# Editing a minibinder against SarZ

The target is the HTH-type transcriptional regulator SarZ from Lactobacillales.

Target sequence: MAFYRPILEPYSLTYTQYIILLHLWENSSQNVKILGENVKLDSGTLTPVLKRMEKNGYITRTRNPKDERQVMINLTNQALSIKEKLLGDIADCYSNLGLSEQEYFDLLTQMDNLTNKIGGIINDEKII

Starting binder sequence: SNLTEAEKDVRDEAHLRRIRRILGDDMPPPVSNFIVALHQLARHLRKRGEATPEAVEQLAAYVRLAGVVGGLDPDEIEEIVEFLREFAQ

The predicted pose of the binder on its target:
């Protein structure tokens, strides 16, 4: 029934933390600024999330040796060890909705698009 | 409804707090943002005198779809739909 919560809760992961792991599994070792751009979170939102993930053993944060002002995010062995099972369990949930992974994320994108259009309607006297 | 618009604003804010509690922090943001936006649209239509039963039920259908995608159970979905109808009144 609940799509992500029962799959993620045993790992002490939220949906946002799962999206961060998705990105890091594809792009190991990433600076925080680029990670924020890729997952569409500002630094004020991202920093507390990353601190929690580090506390829970999923990532480390280290300074970039080439630029001490940059913080680099790396996966731990714990994060690597859960990848296959977690992705498999999530894929089963897409299948239960009758959707491919692509179709599911396309729906999420369309919800964002509709949300933006609604904002325009509410703040604009055009069309109703 | 016999409420003044100020009283409706208080009601609406209390309902939004309940809705956000039902949605929780684990839901994909596009889903939760869309459900909230649909309630705001229902309120907007009410304030313009345009919240016809047909328009409200079309918004309710979107709330139900978003709820399924977000993994809400049927009771949670129907509770949120009831708040939508109240926003329209």
């Amino acid at each position: 029934m609940a799509f992500y919560r029962p799959i993620l809760e045993p790992y002490s992961l939220t949906y946002t933390q799962y999206i961060i792991l998705l990105h890091l599994w594809e792009n190991s070792s990433q600076n925080v600024k680029i990670l924020g751009e890729n997952v569409k979170l500002d630094s004020g939102t991202l920093t507390p999330v990353l601190k929690r993930m580090e506390k829970n053993g999923y990532i480390t944060r280290t300074r970039n040796p080439k630029d001490e002002r940059q913080v680099m995010i790396n996966l731990t062995n714990q994060a690597l060890s859960i990848k296959e099972k977690l992705l498999g369990d999530i894929a089963d949930c897409y299948s239960n909705l009758g959707l491919s992974e692509q179709e599911y994320f396309d729906l999420l994108t369309q919800m964002d698009n509709l949300t933006n259009k609604i904002g325009g309607i509410i703040n604009d006297e055009k069309i109703i | 409804s016999n409420l003044t618009e100020a009283e409706k604003d208080v009601r609406d804010e209390a309902h939004l707090r309940r809705i956000r509690r039902i949605l929780g922090d684990d839901m994909p943001p596009p889903v939760s943002n869309f459900i909230v936006a649909l309630h705001q649209l229902a309120r907007h239509l009410r304030k313009r005198g345009e919240a016809t039963p047909e328009a409200v039920e079309q918004l309710a259908a979107y709330v139900r779809l978003a709820g399924v995608v977000g993994g809400l159970d049927p009771d949670e979905i129907e509770e949120i739909v009831e708040f939508l109808r109240e926003f329209a009144q």

All structures and effects on binding described here are computed predictions, not measurements.

## Round 1: N33D + Q40E + L65F

Relative to the starting design, the first baseline, N33D + Q40E + L65F makes the predicted interaction neither stronger nor weaker. In binder helix 3, Phe65 reaches target Leu107 and Met111, whereas leucine has no stable contact. In helix 2, Asp33 puts a negative charge near target Asp112, and position 40 still only grazes target Ile122. Added packing and repulsion may cancel, and the edits are dropped.

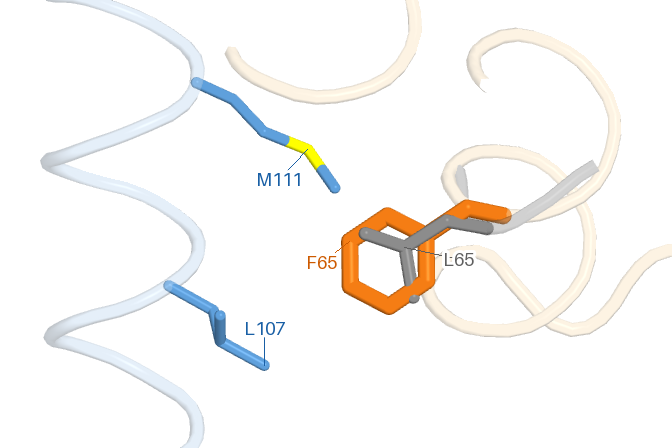
L65F beside target Leu107 and Met111, with the old side chain gray, the new one orange and target residues blue. Here and below, any dashes link polar atoms that lie close in one sampled model; the description keeps to bonds found in a majority of the models.

## Round 2: V31I + E50P

The computed effect of V31I + E50P on binding is essentially null. Ile31, in helix 2, keeps valine's contact with target Met111 and adds Leu108, but binder Pro28 loses Leu108. Loop position 50 stays off the interface, while nearby contacts with target Met1, Ala2 and Phe3 are not its own but come from other binder residues rearranging. Contacts seem to be traded without net gain, and the baseline stands.

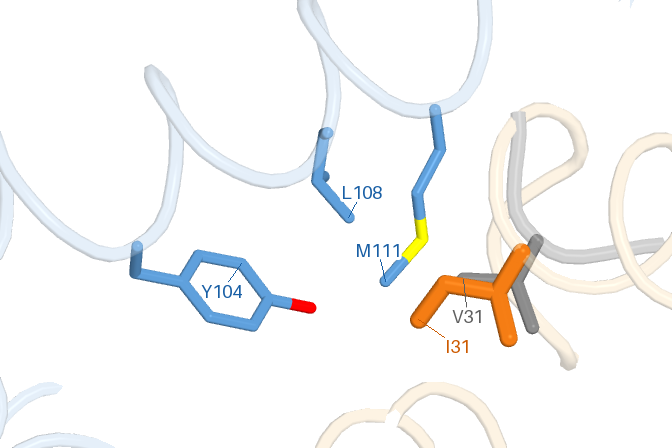
V31I with target Tyr104, Leu108 and Met111.

## Round 3: L45F + A66L

The model indicates that L45F + A66L likely diminishes binding. Position 45 has no lasting target contact as either residue. Leu66, in helix 3, meets target Met111 as alanine does, but binder Val69 loses target Tyr104 and Met111, and binder Gly71 loses its backbone hydrogen bond with target Ala2. Extra bulk may displace this segment, though neither edit is tested alone. Both are discarded.

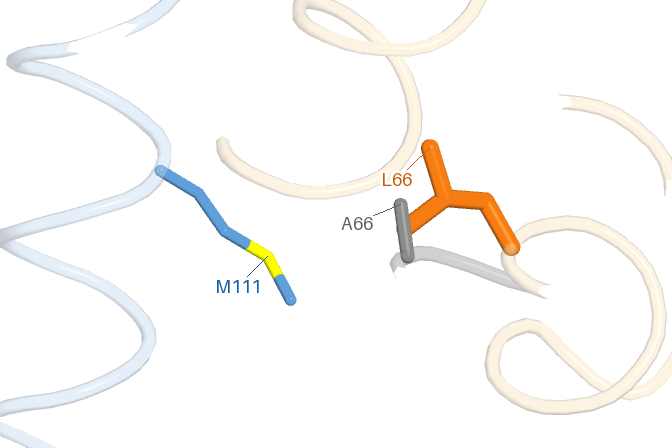
A66L with target Met111.

## Round 4: V31I + N33S + V69M

After V31I + N33S + V69M, the predicted affinity is about the same. Met69, in helix 3, keeps target Tyr104 and Met111, adds Leu107 and hydrogen-bonds to Tyr104 through its backbone. Ile31 shifts from target Met111 to Leu108, and Ser33 remains marginal to target Thr115. The added contacts bring no evident benefit, so the baseline is retained.

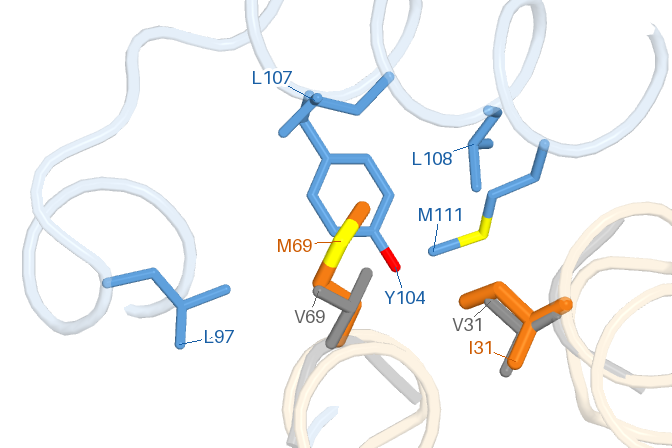
V69M and V31I with target Tyr104, Leu107, Leu108 and Met111.

## Round 5: P30E

Compared with the baseline, P30E makes the modelled interaction stronger. Glu30, early in helix 2, lies against target Leu108 and Asp112 as proline does, despite sharing the aspartate's charge. The gains are elsewhere: binder His44 hydrogen-bonds to target Glu125, and binder Val69 adds packing with target Leu107 and a backbone hydrogen bond to Tyr104. Removing the rigid proline may let the binder settle more closely. P30E enters the baseline.

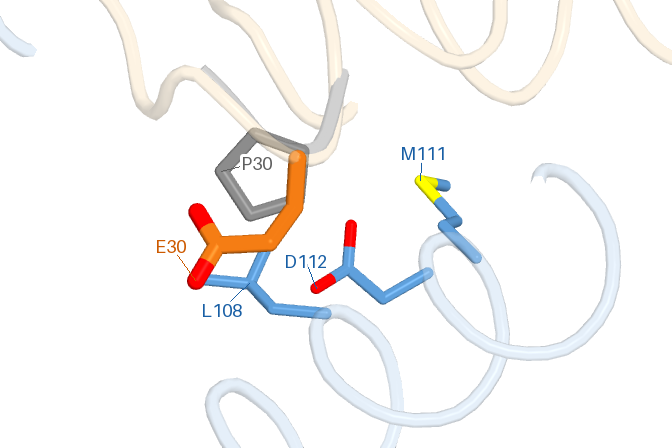
P30E with target Leu108, Met111 and Asp112.

## Round 6: N33A + E76I

N33A + E76I has no appreciable predicted effect on binding. Ala33, like asparagine, only brushes target Thr115, and position 76 in helix 4 is off the interface with either side chain. Binder His44 loses its hydrogen bond to target Glu125 at no apparent cost. Neither edit is kept.

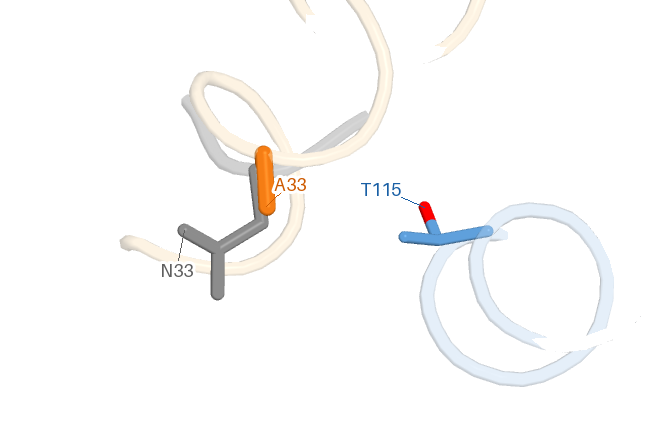
N33A with target Thr115.

## Round 7: E30K + V68A + L72D

E30K + V68A + L72D likely weakens binding, according to the model. Lys30 removes the like-charge pairing with target Asp112 but forms no salt bridge. Ala68 gives up valine's faint contact with target Phe3 and Leu97, and loop residue Asp72 just reaches target Ala2. Binder Val31 gains target Met111, while Val69 loses its hydrogen bond to target Tyr104. Charge reversal does not compensate for whichever change is costly, and the set is dropped.

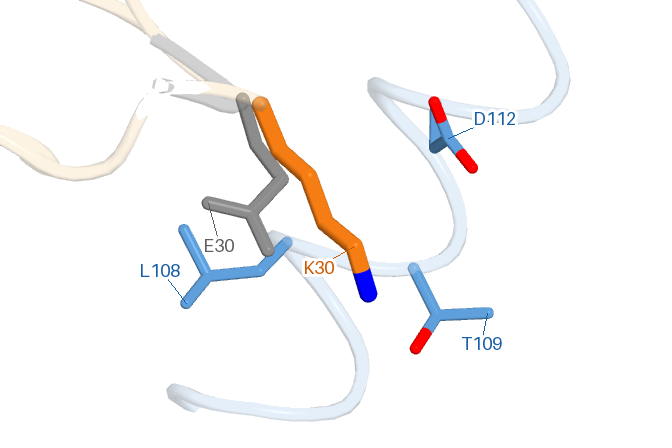
E30K with target Leu108, Thr109 and Asp112.

## Round 8: V69W + G71F

With V69W + G71F, the expected affinity is lower. Trp69 keeps target Leu107 and Met111 but loses both packing and hydrogen bonding with Tyr104. Phe71, replacing a loop glycine, now contacts target Tyr104, Leu108 and Met111 and forms a backbone bond with Ala2. Binder Ala66 loses target Met111, and His44 loses its bond to target Glu125. The two rings may crowd one hydrophobic patch, and the baseline stays.

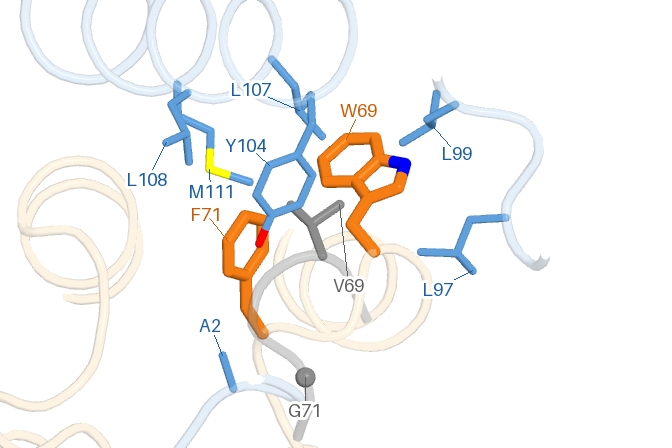
V69W and G71F with target Ala2, Tyr104, Leu107, Leu108 and Met111.

## Round 9: P28V + V31W

Against the baseline, P28V + V31W makes the predicted interaction much weaker. Loop residue Val28 retains proline's partners, target Tyr4, Tyr15 and Leu108. Trp31, far larger than valine, hydrogen-bonds to target Tyr104 and covers Leu107, Leu108 and Met111. However, binder Ala37 loses target Thr115, Ala66 loses target Met111, and Val69 loses its bond to target Tyr104. The indole may act as a wedge, or the loop may need proline's rigidity. Both edits are discarded.

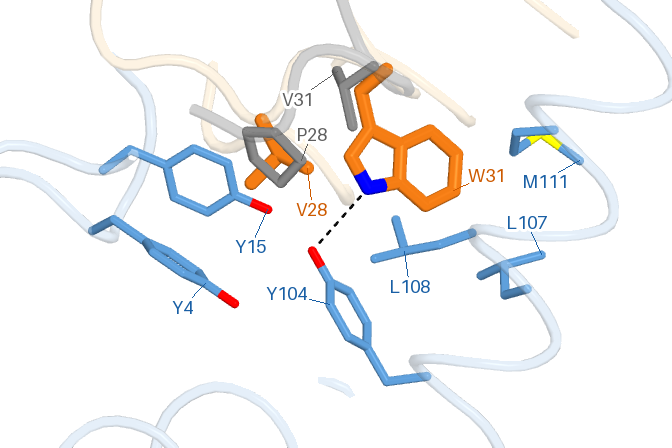
P28V and V31W with target Tyr4, Tyr15, Tyr104, Leu107, Leu108 and Met111.

## Round 10: M27G + A37I + D73Y

The computed effect of M27G + A37I + D73Y is favorable. In helix 2, Ile37 extends alanine's contact with target Thr115 and Ile118 to Gly119 and Ile122, plausibly because glycine leaves room for a branched hydrophobe. Loop residue Tyr73 rests on target Ala2 and Arg5, where aspartate has no steady partner, and position 27 remains peripheral to target Tyr15. Binder Leu41 gains target Ile122 and Gly71 gains a backbone bond with target Phe3, although Phe34 loses target Ile118. The edits cannot be credited separately, and all are carried forward.

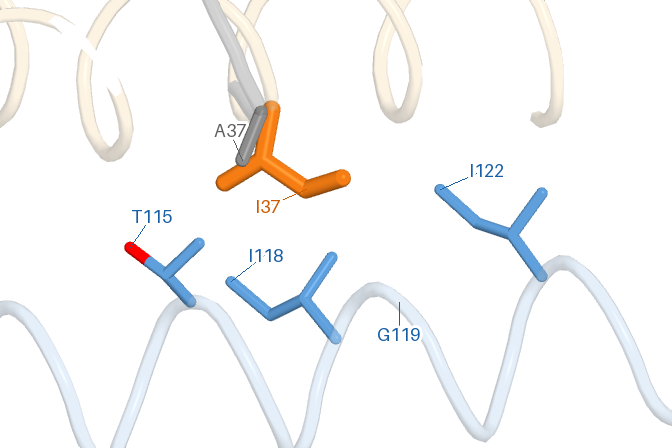
A37I with target Thr115, Ile118, Gly119 and Ile122.

## Round 11: D26Q + G71W

The prediction is that D26Q + G71W reduces binding. Loop position 26 loses its charge and moves from target Thr14 to Arg5. Trp71 contacts target Phe3, Tyr4, Cys93, Tyr94 and Leu97 and hydrogen-bonds to Tyr104, but glycine's backbone bond with Phe3 disappears. The broad new packing apparently fails to make up for that bond or the lost charge. The baseline is unchanged.

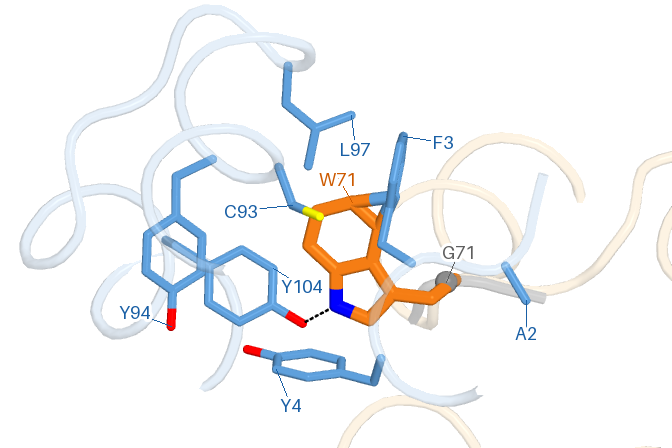
G71W with target Phe3, Tyr4, Cys93, Tyr94, Leu97 and Tyr104.

## Round 12: P28A + L72M

After P28A + L72M, the modelled affinity is much lower. Ala28 keeps target Tyr15 and Leu108 but loses Tyr4, while position 72 swaps a glancing contact with target Ala2 for one with Met1. Binder Val69 also loses its bond to target Tyr104. Together with round 9, this suggests that the proline ring matters, though neither round isolates it. The pair is dropped.

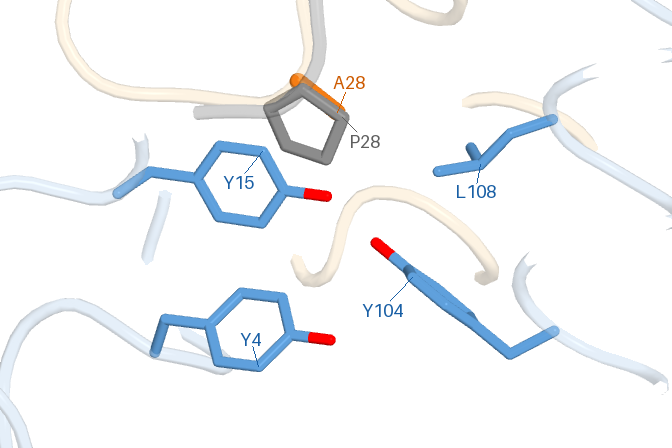
P28A with target Tyr4, Tyr15, Tyr104 and Leu108.

## Round 13: F34Y + A66P + E76R

Relative to the baseline, F34Y + A66P + E76R makes the predicted interaction far weaker, and no reliable bound arrangement emerges. In the baseline, binder Phe34 sits on target Met111 and Leu114, Ala66 skims Met111, and Glu76 now forms a salt bridge with target Arg5. A hydroxyl at a nonpolar contact, a proline in helix 3 and a charge reversal could each be responsible. None is kept.

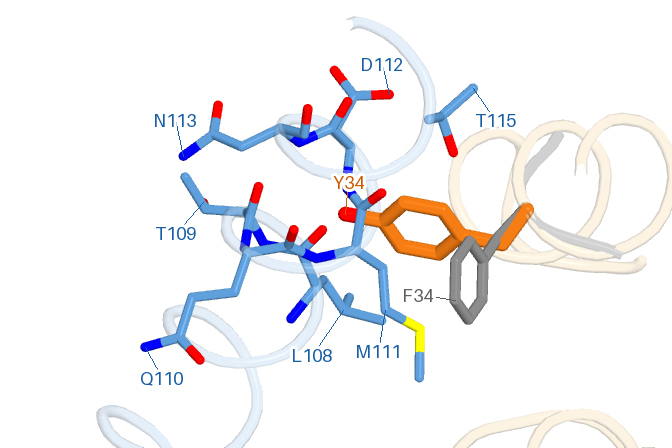
F34Y, laid onto the baseline's pose, with target Leu108, Met111, Asp112 and Thr115.

## Round 14: R48Q

The predicted effect of R48Q on binding is unfavorable. Binder Arg48, in helix 2, forms a salt bridge with target Glu125, whereas the shorter, neutral glutamine has no consistent partner. Loss of the charge pair is the likely cause, and arginine stays.

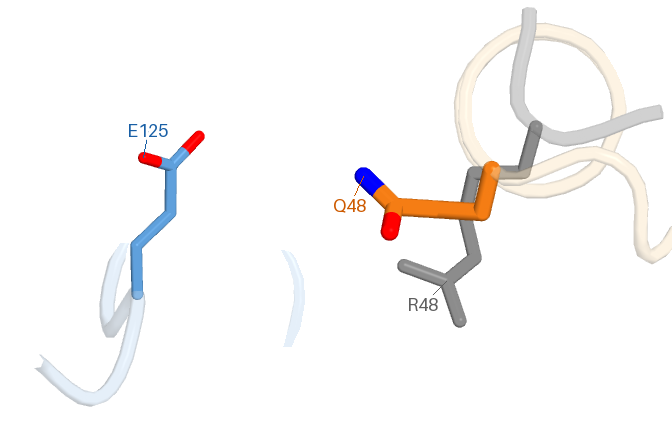
R48Q with target Glu125.

## Round 15: V69I + L72E

According to the model, V69I + L72E likely enhances binding. Ile69 preserves valine's packing with target Tyr104, Leu107 and Met111 and its backbone bond to Tyr104. Glu72, like leucine, only skirts target Ala2, and binder Val31 gains target Met111. A slightly fuller hydrophobic fit may contribute, but the contacts do not show which edit matters. Both join the baseline.

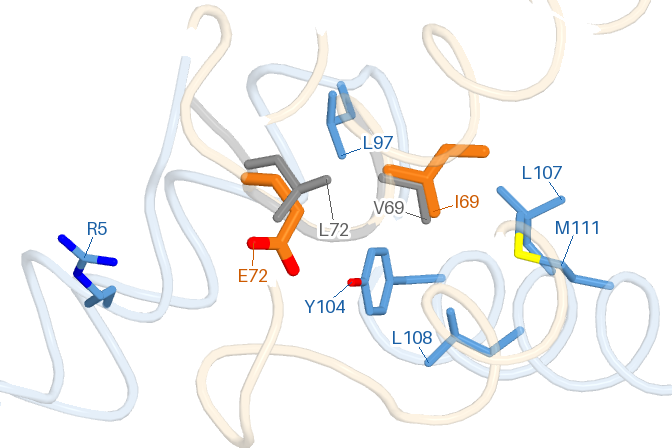
V69I and L72E with target Arg5, Tyr104, Leu107, Leu108 and Met111.

## Round 16: G71I

With G71I, the computed affinity is far lower. Binder Gly71 bonds backbone to backbone with target Phe3, while Ile71 holds no stable contact. As phenylalanine and tryptophan here also accompany predicted losses, the loop probably needs glycine's small size or backbone freedom. Glycine is retained.

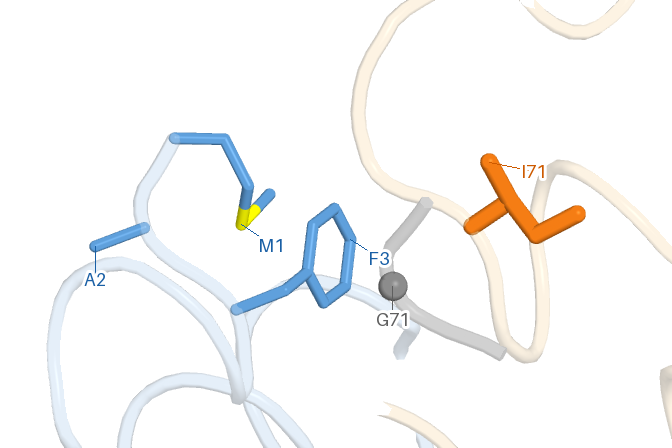
G71I with target Met1, Ala2 and Phe3.

## Round 17: D25L

Compared with the baseline, D25L makes the modelled interaction much weaker, leaving no dependable placement on the target. Binder loop residue Asp25 hydrogen-bonds to the side chains of target Thr14 and Thr16 and to the Thr16 backbone, and its own backbone pairs with that of Tyr15. Leucine is similar in size but has no side-chain acceptors, so it probably dismantles a polar anchor. The edit is discarded.

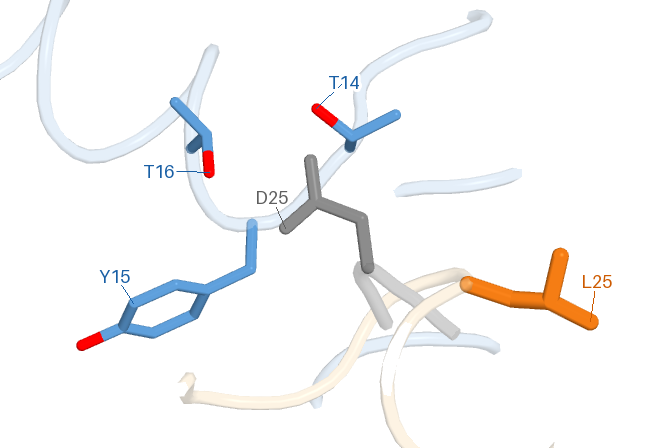
D25L, laid onto the baseline's pose, with target Thr14, Tyr15 and Thr16.

## Round 18: A66N + E76D

The computed effect of A66N + E76D is strongly unfavorable, with no trustworthy complex predicted. Asn66 puts a larger, polar group where alanine borders target Met111. Asp76 keeps glutamate's charge but may be too short to bridge to target Arg5. Either could be responsible, and the baseline stands.

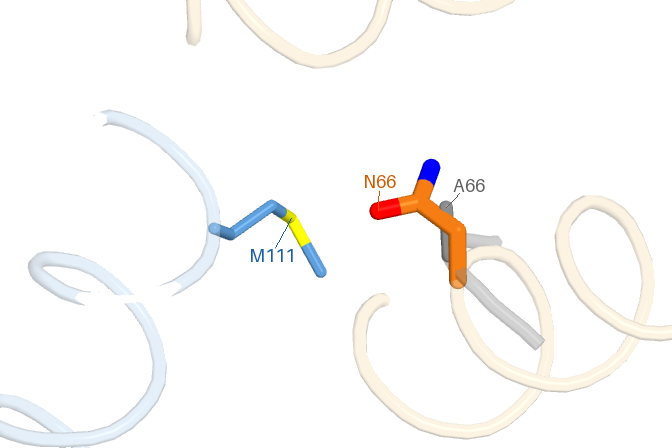
A66N, laid onto the baseline's pose, with target Met111.

## The final design

The best design comes from round 15 and carries M27G + P30E + A37I + V69I + L72E + D73Y. It is predicted to bind far better than the starting design, with a confidently modelled interface.

Final binder sequence: SNLTEAEKDVRDEAHLRRIRRILGDDGPPEVSNFIVILHQLARHLRKRGEATPEAVEQLAAYVRLAGVIGGEYPDEIEEIVEFLREFAQ

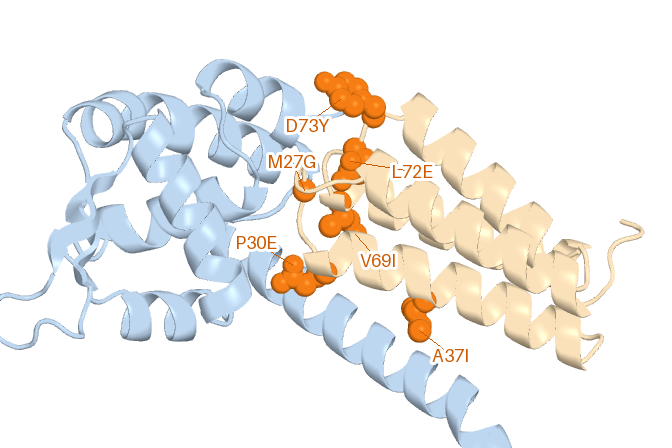
The final complex, with the target pale blue, the binder pale orange and side chains that differ from the start as orange spheres.

## What the target wants from a binder

The predictions favor closely fitted hydrophobic side chains along the target surface from Tyr104 to Ile122. Binder Ile69 covers Tyr104, Leu107 and Met111, Val31 and Phe34 share Met111, and Ile37 and Leu41 cover Ile118 and Ile122. Binder Pro28 is favored against target Tyr4, Tyr15 and Leu108, and glutamate is preferred to proline at position 30.

They also favor polar anchors around this core: binder Asp25 at target Thr14 and Thr16, and Gly71 for backbone pairing with target Phe3. Binder Asp26, Tyr73 and Glu76 surround target Arg5. His44 meets target Glu125, and arginine is preferred to glutamine at nearby position 48, although its salt bridge is not a steady feature of the final model.

The clearest edits to avoid, each tested alone, are D25L, G71I and R48Q. Combined edits also argue against replacing Pro28 or Ala66 and against large aromatics at binder positions 31, 69 and 71, where new contacts repeatedly come at the expense of existing ones.